User: The target is an extradiol ring-cleavage dioxygenase LigAB LigA subunit domain-containing protein from Gammaproteobacteria.

Target sequence: MSTLSQFINDLATNLKLQQDFLDDPAATMQSYGLQSHEIDAVLAGDKVKVEQLTGHAVLPVTFIFPAK

Starting nanobody, numbered sequentially along the chain: EVQLVESGGGVVQPGGSLRLSCAASGFTFSKHPMSWVRQAPGKGPEWVSWISINGSLTFYADSVKGRFTISRDNSKNTLYLQMNSLRPEDTALYYCITDRRFARYLSSSSQGTLVTVSS

Modelled complex:
């Protein structure tokens, strides 16, 4: 599980992390171990890059039908 | 002058729905990620949900996941929170904030909107 995937799962239930995230989202992600390019992708909403960083298994992804 | 104005709160029964709005002015709304936060009487602030700059990536606290939907319309400078299946524990003052970098320059402009869930 990537660091970003761990962060998203942890944020959903971790009250301390939620408080830190509320105070400063970018700083909280950095302290959690995310690199600047990961943080920038999250803040921008670059779903393609976020999916690449997480490996698709742990985040909602666009459902893509296989080409015939 | 930066302003964030919340609306849409009210009194509803358990299982009910409400839609909150946060109207932004005085800054470039479309350049900032946004959060909804709530504060129940006698408690500290609780993060509810977050949305990316372009609106395509959203995070939720586990307590609201599946029931609340955050969204934004950057053309209208407005943030939304659709709240379904409301429970008494959702009773709180709800307010919106932007990222810390920009929030450092905001005065206490947000008043919040009160949501009361009771029978």
């Amino acid at each position: 599980m990537s660091t970003l995937s761990q962060f998203i799962n942890d944020l959903a239930t971790n009250l301390k992390l939620q408080q830190d995230f509320l105070d400063d989202p970018a700083a909280t992600m950095q302290s959690y171990g995310l690199q600047s390019h990961e943080i920038d992708a999250v803040l921008a909403g670059d779903k393609v890059k976020v999916e690449q960083l997480t490996g698709h298994a742990v985040l909602p992804v666009t459902f893509i039908f296989p080409a015939k | 002058e930066v302003q964030l104005v919340e609306s849409g709160g009210g009194v509803v029964q358990p299982g009910g729905s409400l839609r909150l709005s946060c109207a932004a002015s005085g800054f470039t709304f479309s350049k900032h990620p946004m959060s909804w936060v709530r504060q129940a009487p006698g408690k500290g602030p609780e993060w509810v949900s977050w949305i990316s700059i372009n609106g395509s990536l959203t995070f939720y606290a586990d307590s609201v996941k599946g029931r609340f939907t955050i969204s934004r319309d950057n053309s209208k400078n407005t943030l939304y929170l659709q709240m379904n299946s409301l429970r008494p524990e959702d009773t709180a003052l709800y307010y919106c904030i932007t990222d810390r970098r920009f929030a450092r320059y905001l005065s206490s402009s947000s008043q919040g909107t009160l949501v009361t869930v009771s029978s």

Model: Every structure and binding effect here is a computed prediction, not a measurement.

User: Does mutating the nanobody with W50→Y and S52→T reduce its hold on the target?

Model: Yes, the predicted hold is greatly reduced, so the starting design remains the current lead. Binder W50 rests against target F21, V42 and L43, while binder S52 just grazes target residues 42 to 45. The variant has no reliable pose. Tyrosine may cover that hydrophobic patch less well, or threonine may crowd its neighbors.

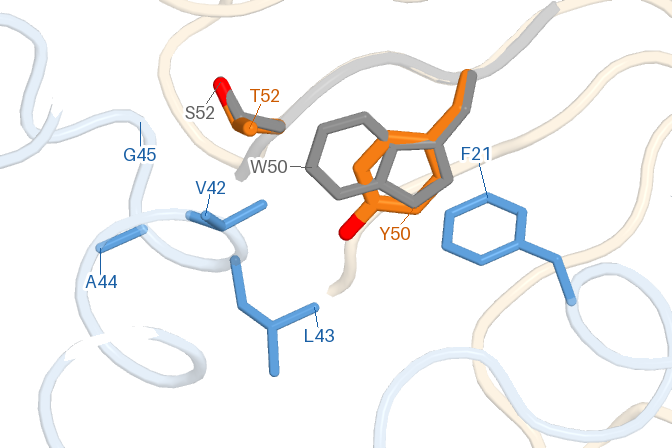
W50→Y and S52→T overlaid on the earlier pose, with old side chains gray, new ones orange, and target F21, V42, L43, A44 and G45 blue. Throughout, dashed lines are the polar contacts of just the one model drawn; the text follows the consensus of the predictions, so the two can differ.

User: Where does the I53→V variant land relative to the current lead?

Model: Below it in predicted binding. Binder I53 contacts target L43 and A44 and forms a backbone hydrogen bond with L43. Valine keeps only the A44 contact, and the pose shifts. Binder L57 reaches target G45, but binder W50 loses target L43 and binder N54 loses its backbone pairing with target A44. The shorter side chain may seat this loop less well.

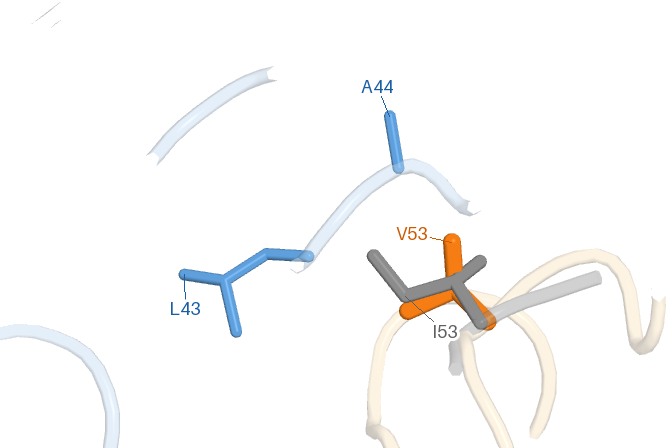
I53→V beside target L43 and A44.

User: Does the D99→Q variant outperform the current lead at binding?

Model: Yes, it is predicted to, and it becomes the current lead. Binder D99 only brushes target P25, and glutamine lightly touches target residues 22 to 25, so contacts explain little. Removing a negative charge near target D23 and D24 plausibly eases repulsion.

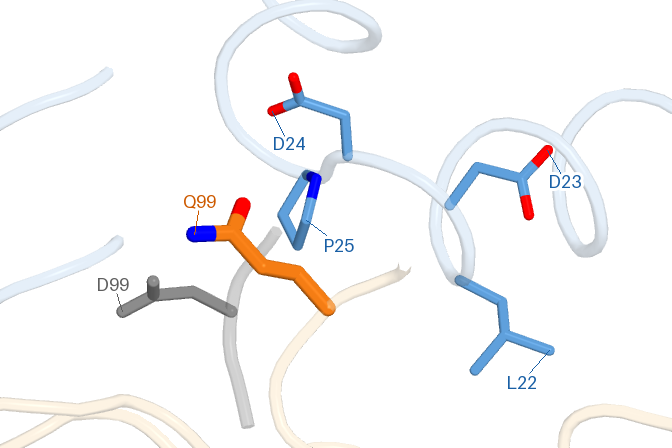
D99→Q near target L22, D23, D24 and P25.

User: Does I53→M with S56→W loosen the binder's grip?

Model: No, the modeled grip becomes firmer, and both mutations join Q99 in the current lead. Methionine preserves isoleucine's contacts with target L43 and A44, including the backbone bond, and binder P33 now meets that leucine too. Where serine skims target G45, tryptophan lies across target G45, K47, V50 and E51. Burying more surface may help, though neither mutation can be credited alone.

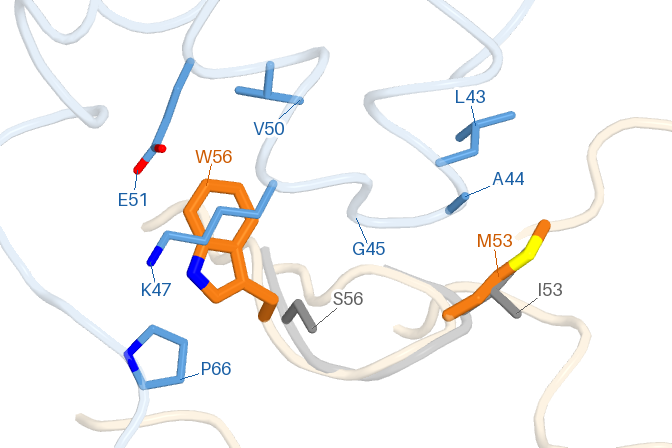
I53→M and S56→W with target L43, A44, G45, K47, V50 and E51.

User: Where does F59→N with R101→S stand against the current lead?

Model: Far below it in the predictions. Binder F59 sits against a hydrophobic cluster of target I8, L11, F21 and V42, whereas binder R101 has no consistent partner. The variant cannot be placed with confidence. Trading the ring for a small polar amide is the likelier cause, though the pair leaves that open.

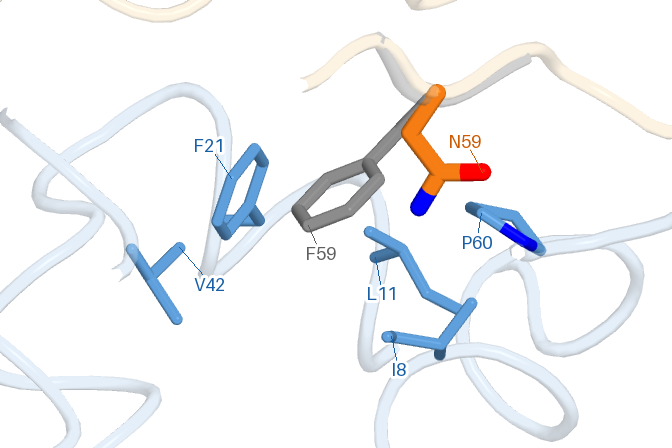
F59→N overlaid on the earlier pose, near target I8, L11, F21 and V42.

User: Does F59→T by itself outperform the current lead?

Model: No, it is predicted to underperform badly. With the ring gone from target I8, L11, F21 and V42, no convincing complex forms in the model. This single mutation isolates position 59, and suggests that threonine is too small and polar to cover the cluster.

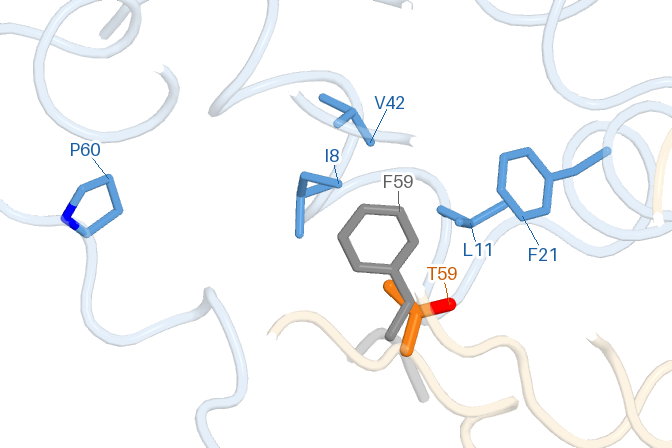
F59→T beside target I8, L11, F21 and V42.

User: Do M53→L and Q99→I together weaken the hold?

Model: Yes, the expected hold is much weaker. In the current lead, binder M53 lies against target L43 and A44, and binder Q99 now rests on target P25. The variant's pose is too uncertain to show what replaces those contacts. Both mutations swap a flexible chain for a branched one, which might fit poorly at either site.

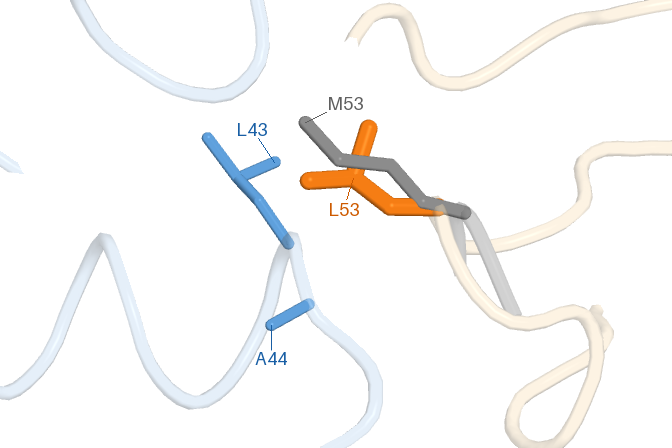
M53→L next to target L43 and A44.

User: Where does W50→Y land when paired with S52→R?

Model: Far below the current lead in predicted binding, with no dependable pose. Tyrosine again replaces the larger ring covering target F21, V42 and L43. Arginine also puts a long, charged chain where serine only skirts target residues 42 to 45. Lost packing, crowding or both could be responsible.

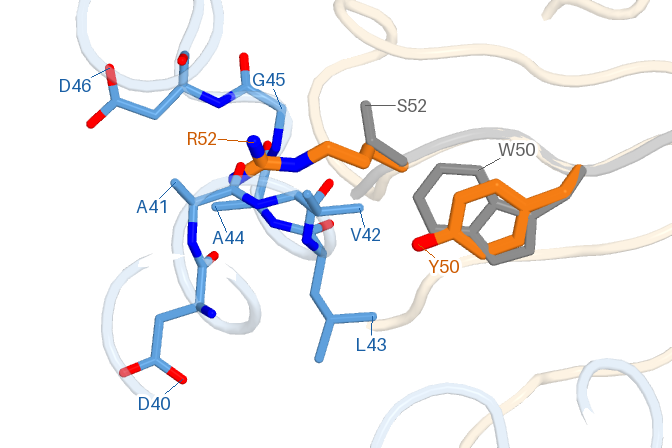
W50→Y and S52→R overlaid on the earlier pose, along target D40 through D46.

User: Does the W56→V variant bind better than the current lead?

Model: No, they are predicted to perform alike, and W56 stays. Valine keeps the contact with target K47 but gives up target G45, V50 and E51, and binder N54 loses its backbone pairing with target A44. Tryptophan's broad footprint therefore seems dispensable, perhaps because a small nonpolar group against the lysine's hydrocarbon stem is enough.

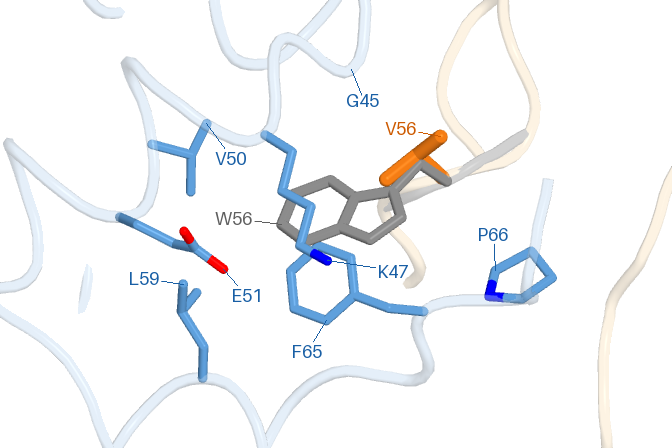
W56→V with target G45, K47, V50 and E51.

User: Does M53→L with R101→S reduce the hold?

Model: Yes, the predicted hold drops sharply. Leucine retains the packing and backbone bond with target L43 but loses target A44. Binder N54 also loses its backbone pairing with that alanine, and binder W56 leaves target E51. Neither residue at binder position 101 makes a lasting contact, so suspicion falls on leucine's shape, although it is not tested alone.

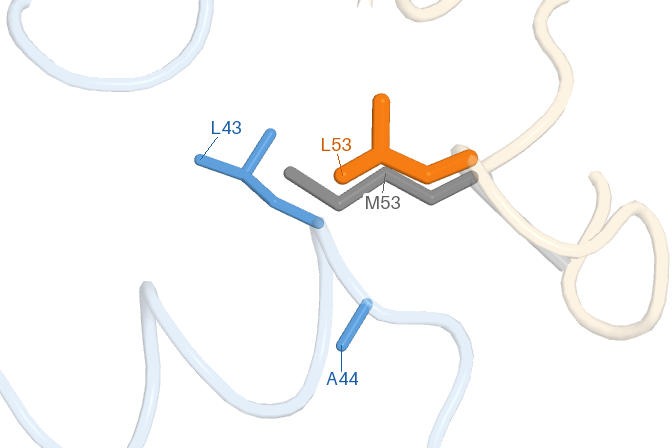
M53→L with target L43 and A44.

User: How does N54→L with Q99→F rank against the current lead?

Model: Far lower, by prediction. Binder N54 hydrogen-bonds to the backbone of target A44 and G45, which a leucine side chain cannot do. Phenylalanine meanwhile adds bulk where binder Q99 meets target P25. With no trustworthy pose, the two effects cannot be separated.

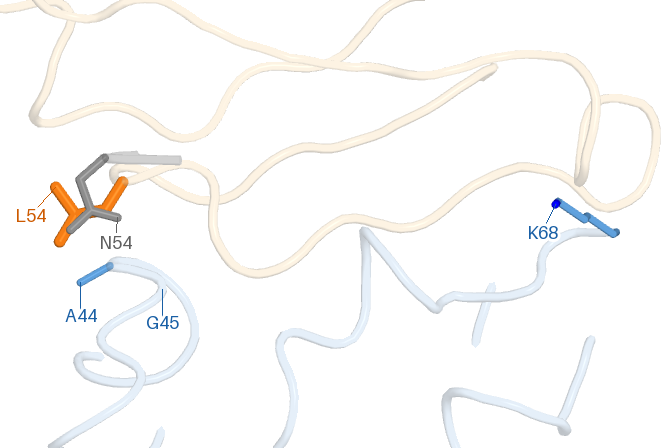
N54→L near target A44, G45 and K68.

User: Does W56→D with L57→F outperform the current lead?

Model: No, it underperforms in the model. At binder position 57, phenylalanine keeps leucine's contact with target V42 and adds target G45 and V50. Aspartate, however, only grazes target G45 and K47, giving up tryptophan's packing. Since valine is tolerated at 56, the cost may lie in aspartate's charge more than its size, though the new ring could also contribute.

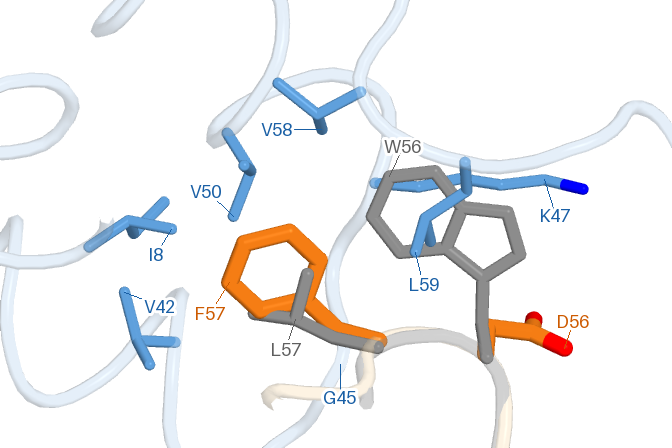
W56→D and L57→F among target V42, G45, K47 and V50.

User: Does N54→E with R101→Y weaken the grip?

Model: Yes, the computed grip is far weaker, and no clear binding pose emerges. Glutamate is longer than asparagine and lacks its side-chain hydrogen bond donor, so it probably suits the backbone of target A44 and G45 poorly. Binder R101 has no stable contact to lose, but tyrosine may bring its own penalty.

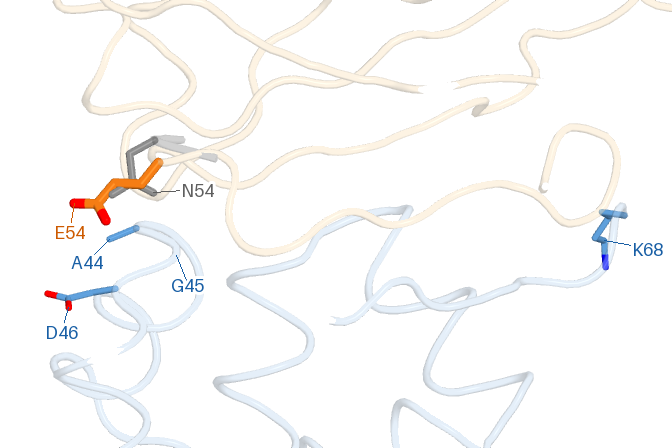
N54→E beside target A44, G45, D46 and K68.

User: Where does Q99→M with R101→K land?

Model: Above the current lead in predicted binding, so both mutations are carried forward. Methionine keeps glutamine's contact with target P25 and adds target D24. Where arginine has no regular partner, lysine forms a salt bridge with target D24 and a backbone hydrogen bond with target D23. Binder R100 also gains a hydrogen bond to target Q19. The charge is unchanged, so the pair probably improves the loop's fit against this acidic stretch.

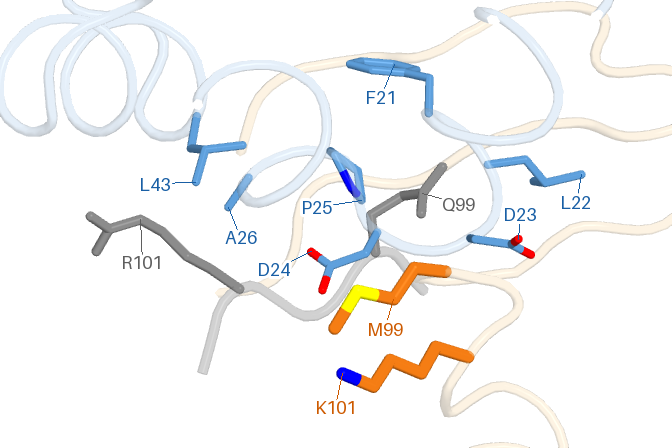
Q99→M and R101→K with target L22, D23, D24 and P25.

User: Does W56→D with R100→K beat the current lead at binding?

Model: No, it is predicted to fall far short. Binder R100 hydrogen-bonds to target Q19 and L22, lies against target L22 and D23, and forms a salt bridge with that aspartate. Lysine merely brushes L22 and D23, suggesting that charge alone cannot replace arginine's flat, hydrogen-bonding tip. Aspartate at 56 also sheds tryptophan's packing, which now extends to target V58, so the blame may be shared.

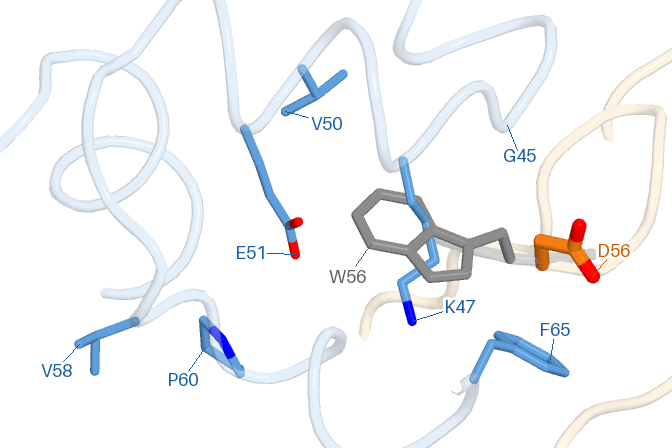
W56→D near target G45, K47, V50, E51 and V58.

User: Does W50→I reduce how well the binder holds on?

Model: Yes, the predicted hold is much reduced, and the variant finds no reliable placement. This mutation isolates binder W50, whose ring spans target F21, V42 and L43. Isoleucine is hydrophobic too, so the patch seems to need tryptophan's breadth and flat shape as well.

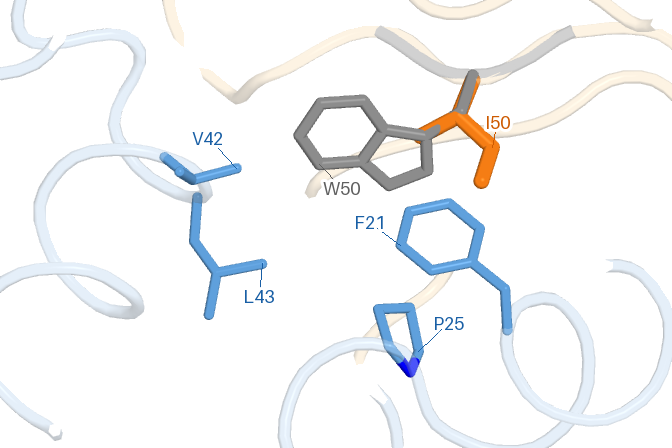
W50→I overlaid on the earlier pose, with target F21, P25, V42 and L43.

User: Where does the S52→Y variant stand relative to the current lead?

Model: Far beneath it in modeled binding, with no credible pose. Binder S52 makes only glancing contact with target V42, L43, A44 and G45, yet changing it alone is very costly. There is probably no room for a ring so close to the target's backbone. A residue can matter simply by being small.

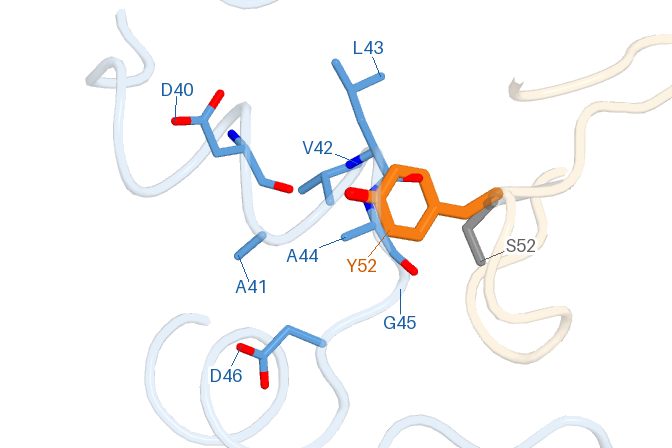
S52→Y overlaid on the earlier pose, along target D40 through D46.

User: Does N54→E with F59→P outperform the current lead?

Model: No, it is expected to underperform by a wide margin, and its pose is uncertain. The pair removes both the amide facing target A44 and G45 and the ring covering target I8, L11, F21 and V42. Proline may also distort the binder's strand, since it lacks a backbone hydrogen bond donor.

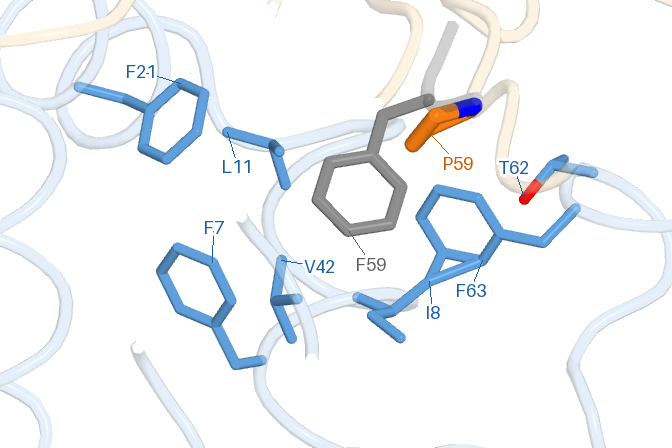
F59→P among target F7, I8, L11, F21 and V42.

User: Does W56→D with R100→G loosen the hold?

Model: Yes, the predicted hold is far looser. Aspartate again only skims target G45 and K47, while glycine loses arginine's hydrogen bonds and its salt bridge to target D23. The pose shifts, moving binder M99 off target D24 and onto target F21 and L22. Binder P45 and K101 lose their backbone bonds to target Q19 and D23, respectively. Arginine may help position the whole loop, though its effect is not isolated.

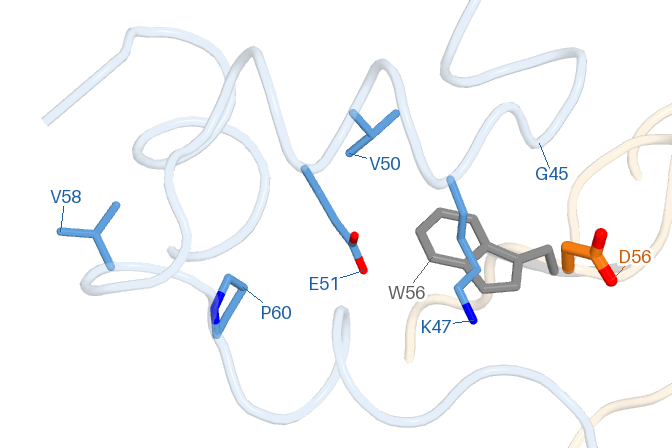
W56→D beside target G45, K47, V50, E51 and V58.

User: Which design ranks best overall?

Model: The one carrying I53→M, S56→W, D99→M and R101→K relative to the start. It is predicted to bind far better than the starting nanobody, with a confidently modeled interface.

Its sequence: EVQLVESGGGVVQPGGSLRLSCAASGFTFSKHPMSWVRQAPGKGPEWVSWISMNGWLTFYADSVKGRFTISRDNSKNTLYLQMNSLRPEDTALYYCITMRKFARYLSSSSQGTLVTVSS

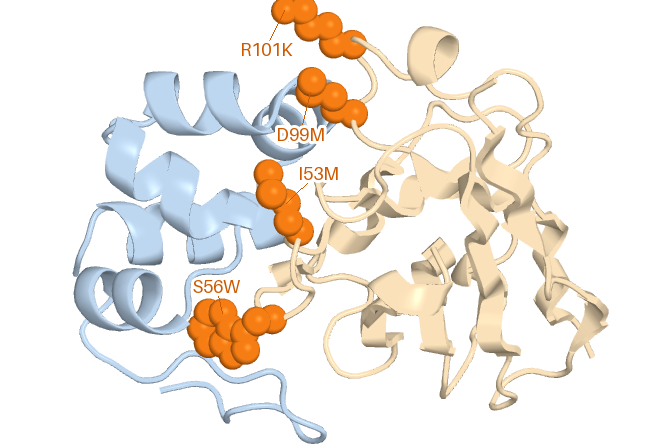
The whole final complex, with the target pale blue, the binder pale orange and the side chains that differ from the start as orange spheres.

User: What does this target want from a binder?

Model: The predictions favor large aromatics, binder W50 and F59, over the hydrophobic surface of target I8, L11, F21, V42 and L43, with a small serine at binder position 52. Single mutations support all three. Along target L43 to G45, they favor methionine or isoleucine at binder position 53 and a hydrogen-bonding asparagine at 54, while 56 accepts tryptophan or valine. Facing target D23 and D24, they favor an uncharged, flexible residue at binder position 99, followed by R100 and K101.

On the binder, they argue against isoleucine at 50, bulk at 52, valine at 53, small polar residues at 59 and aspartate at 99. Tyrosine at 50, leucine at 53, aspartate at 56 and replacements for N54 or R100 also look unfavorable, though that evidence comes only from paired mutations.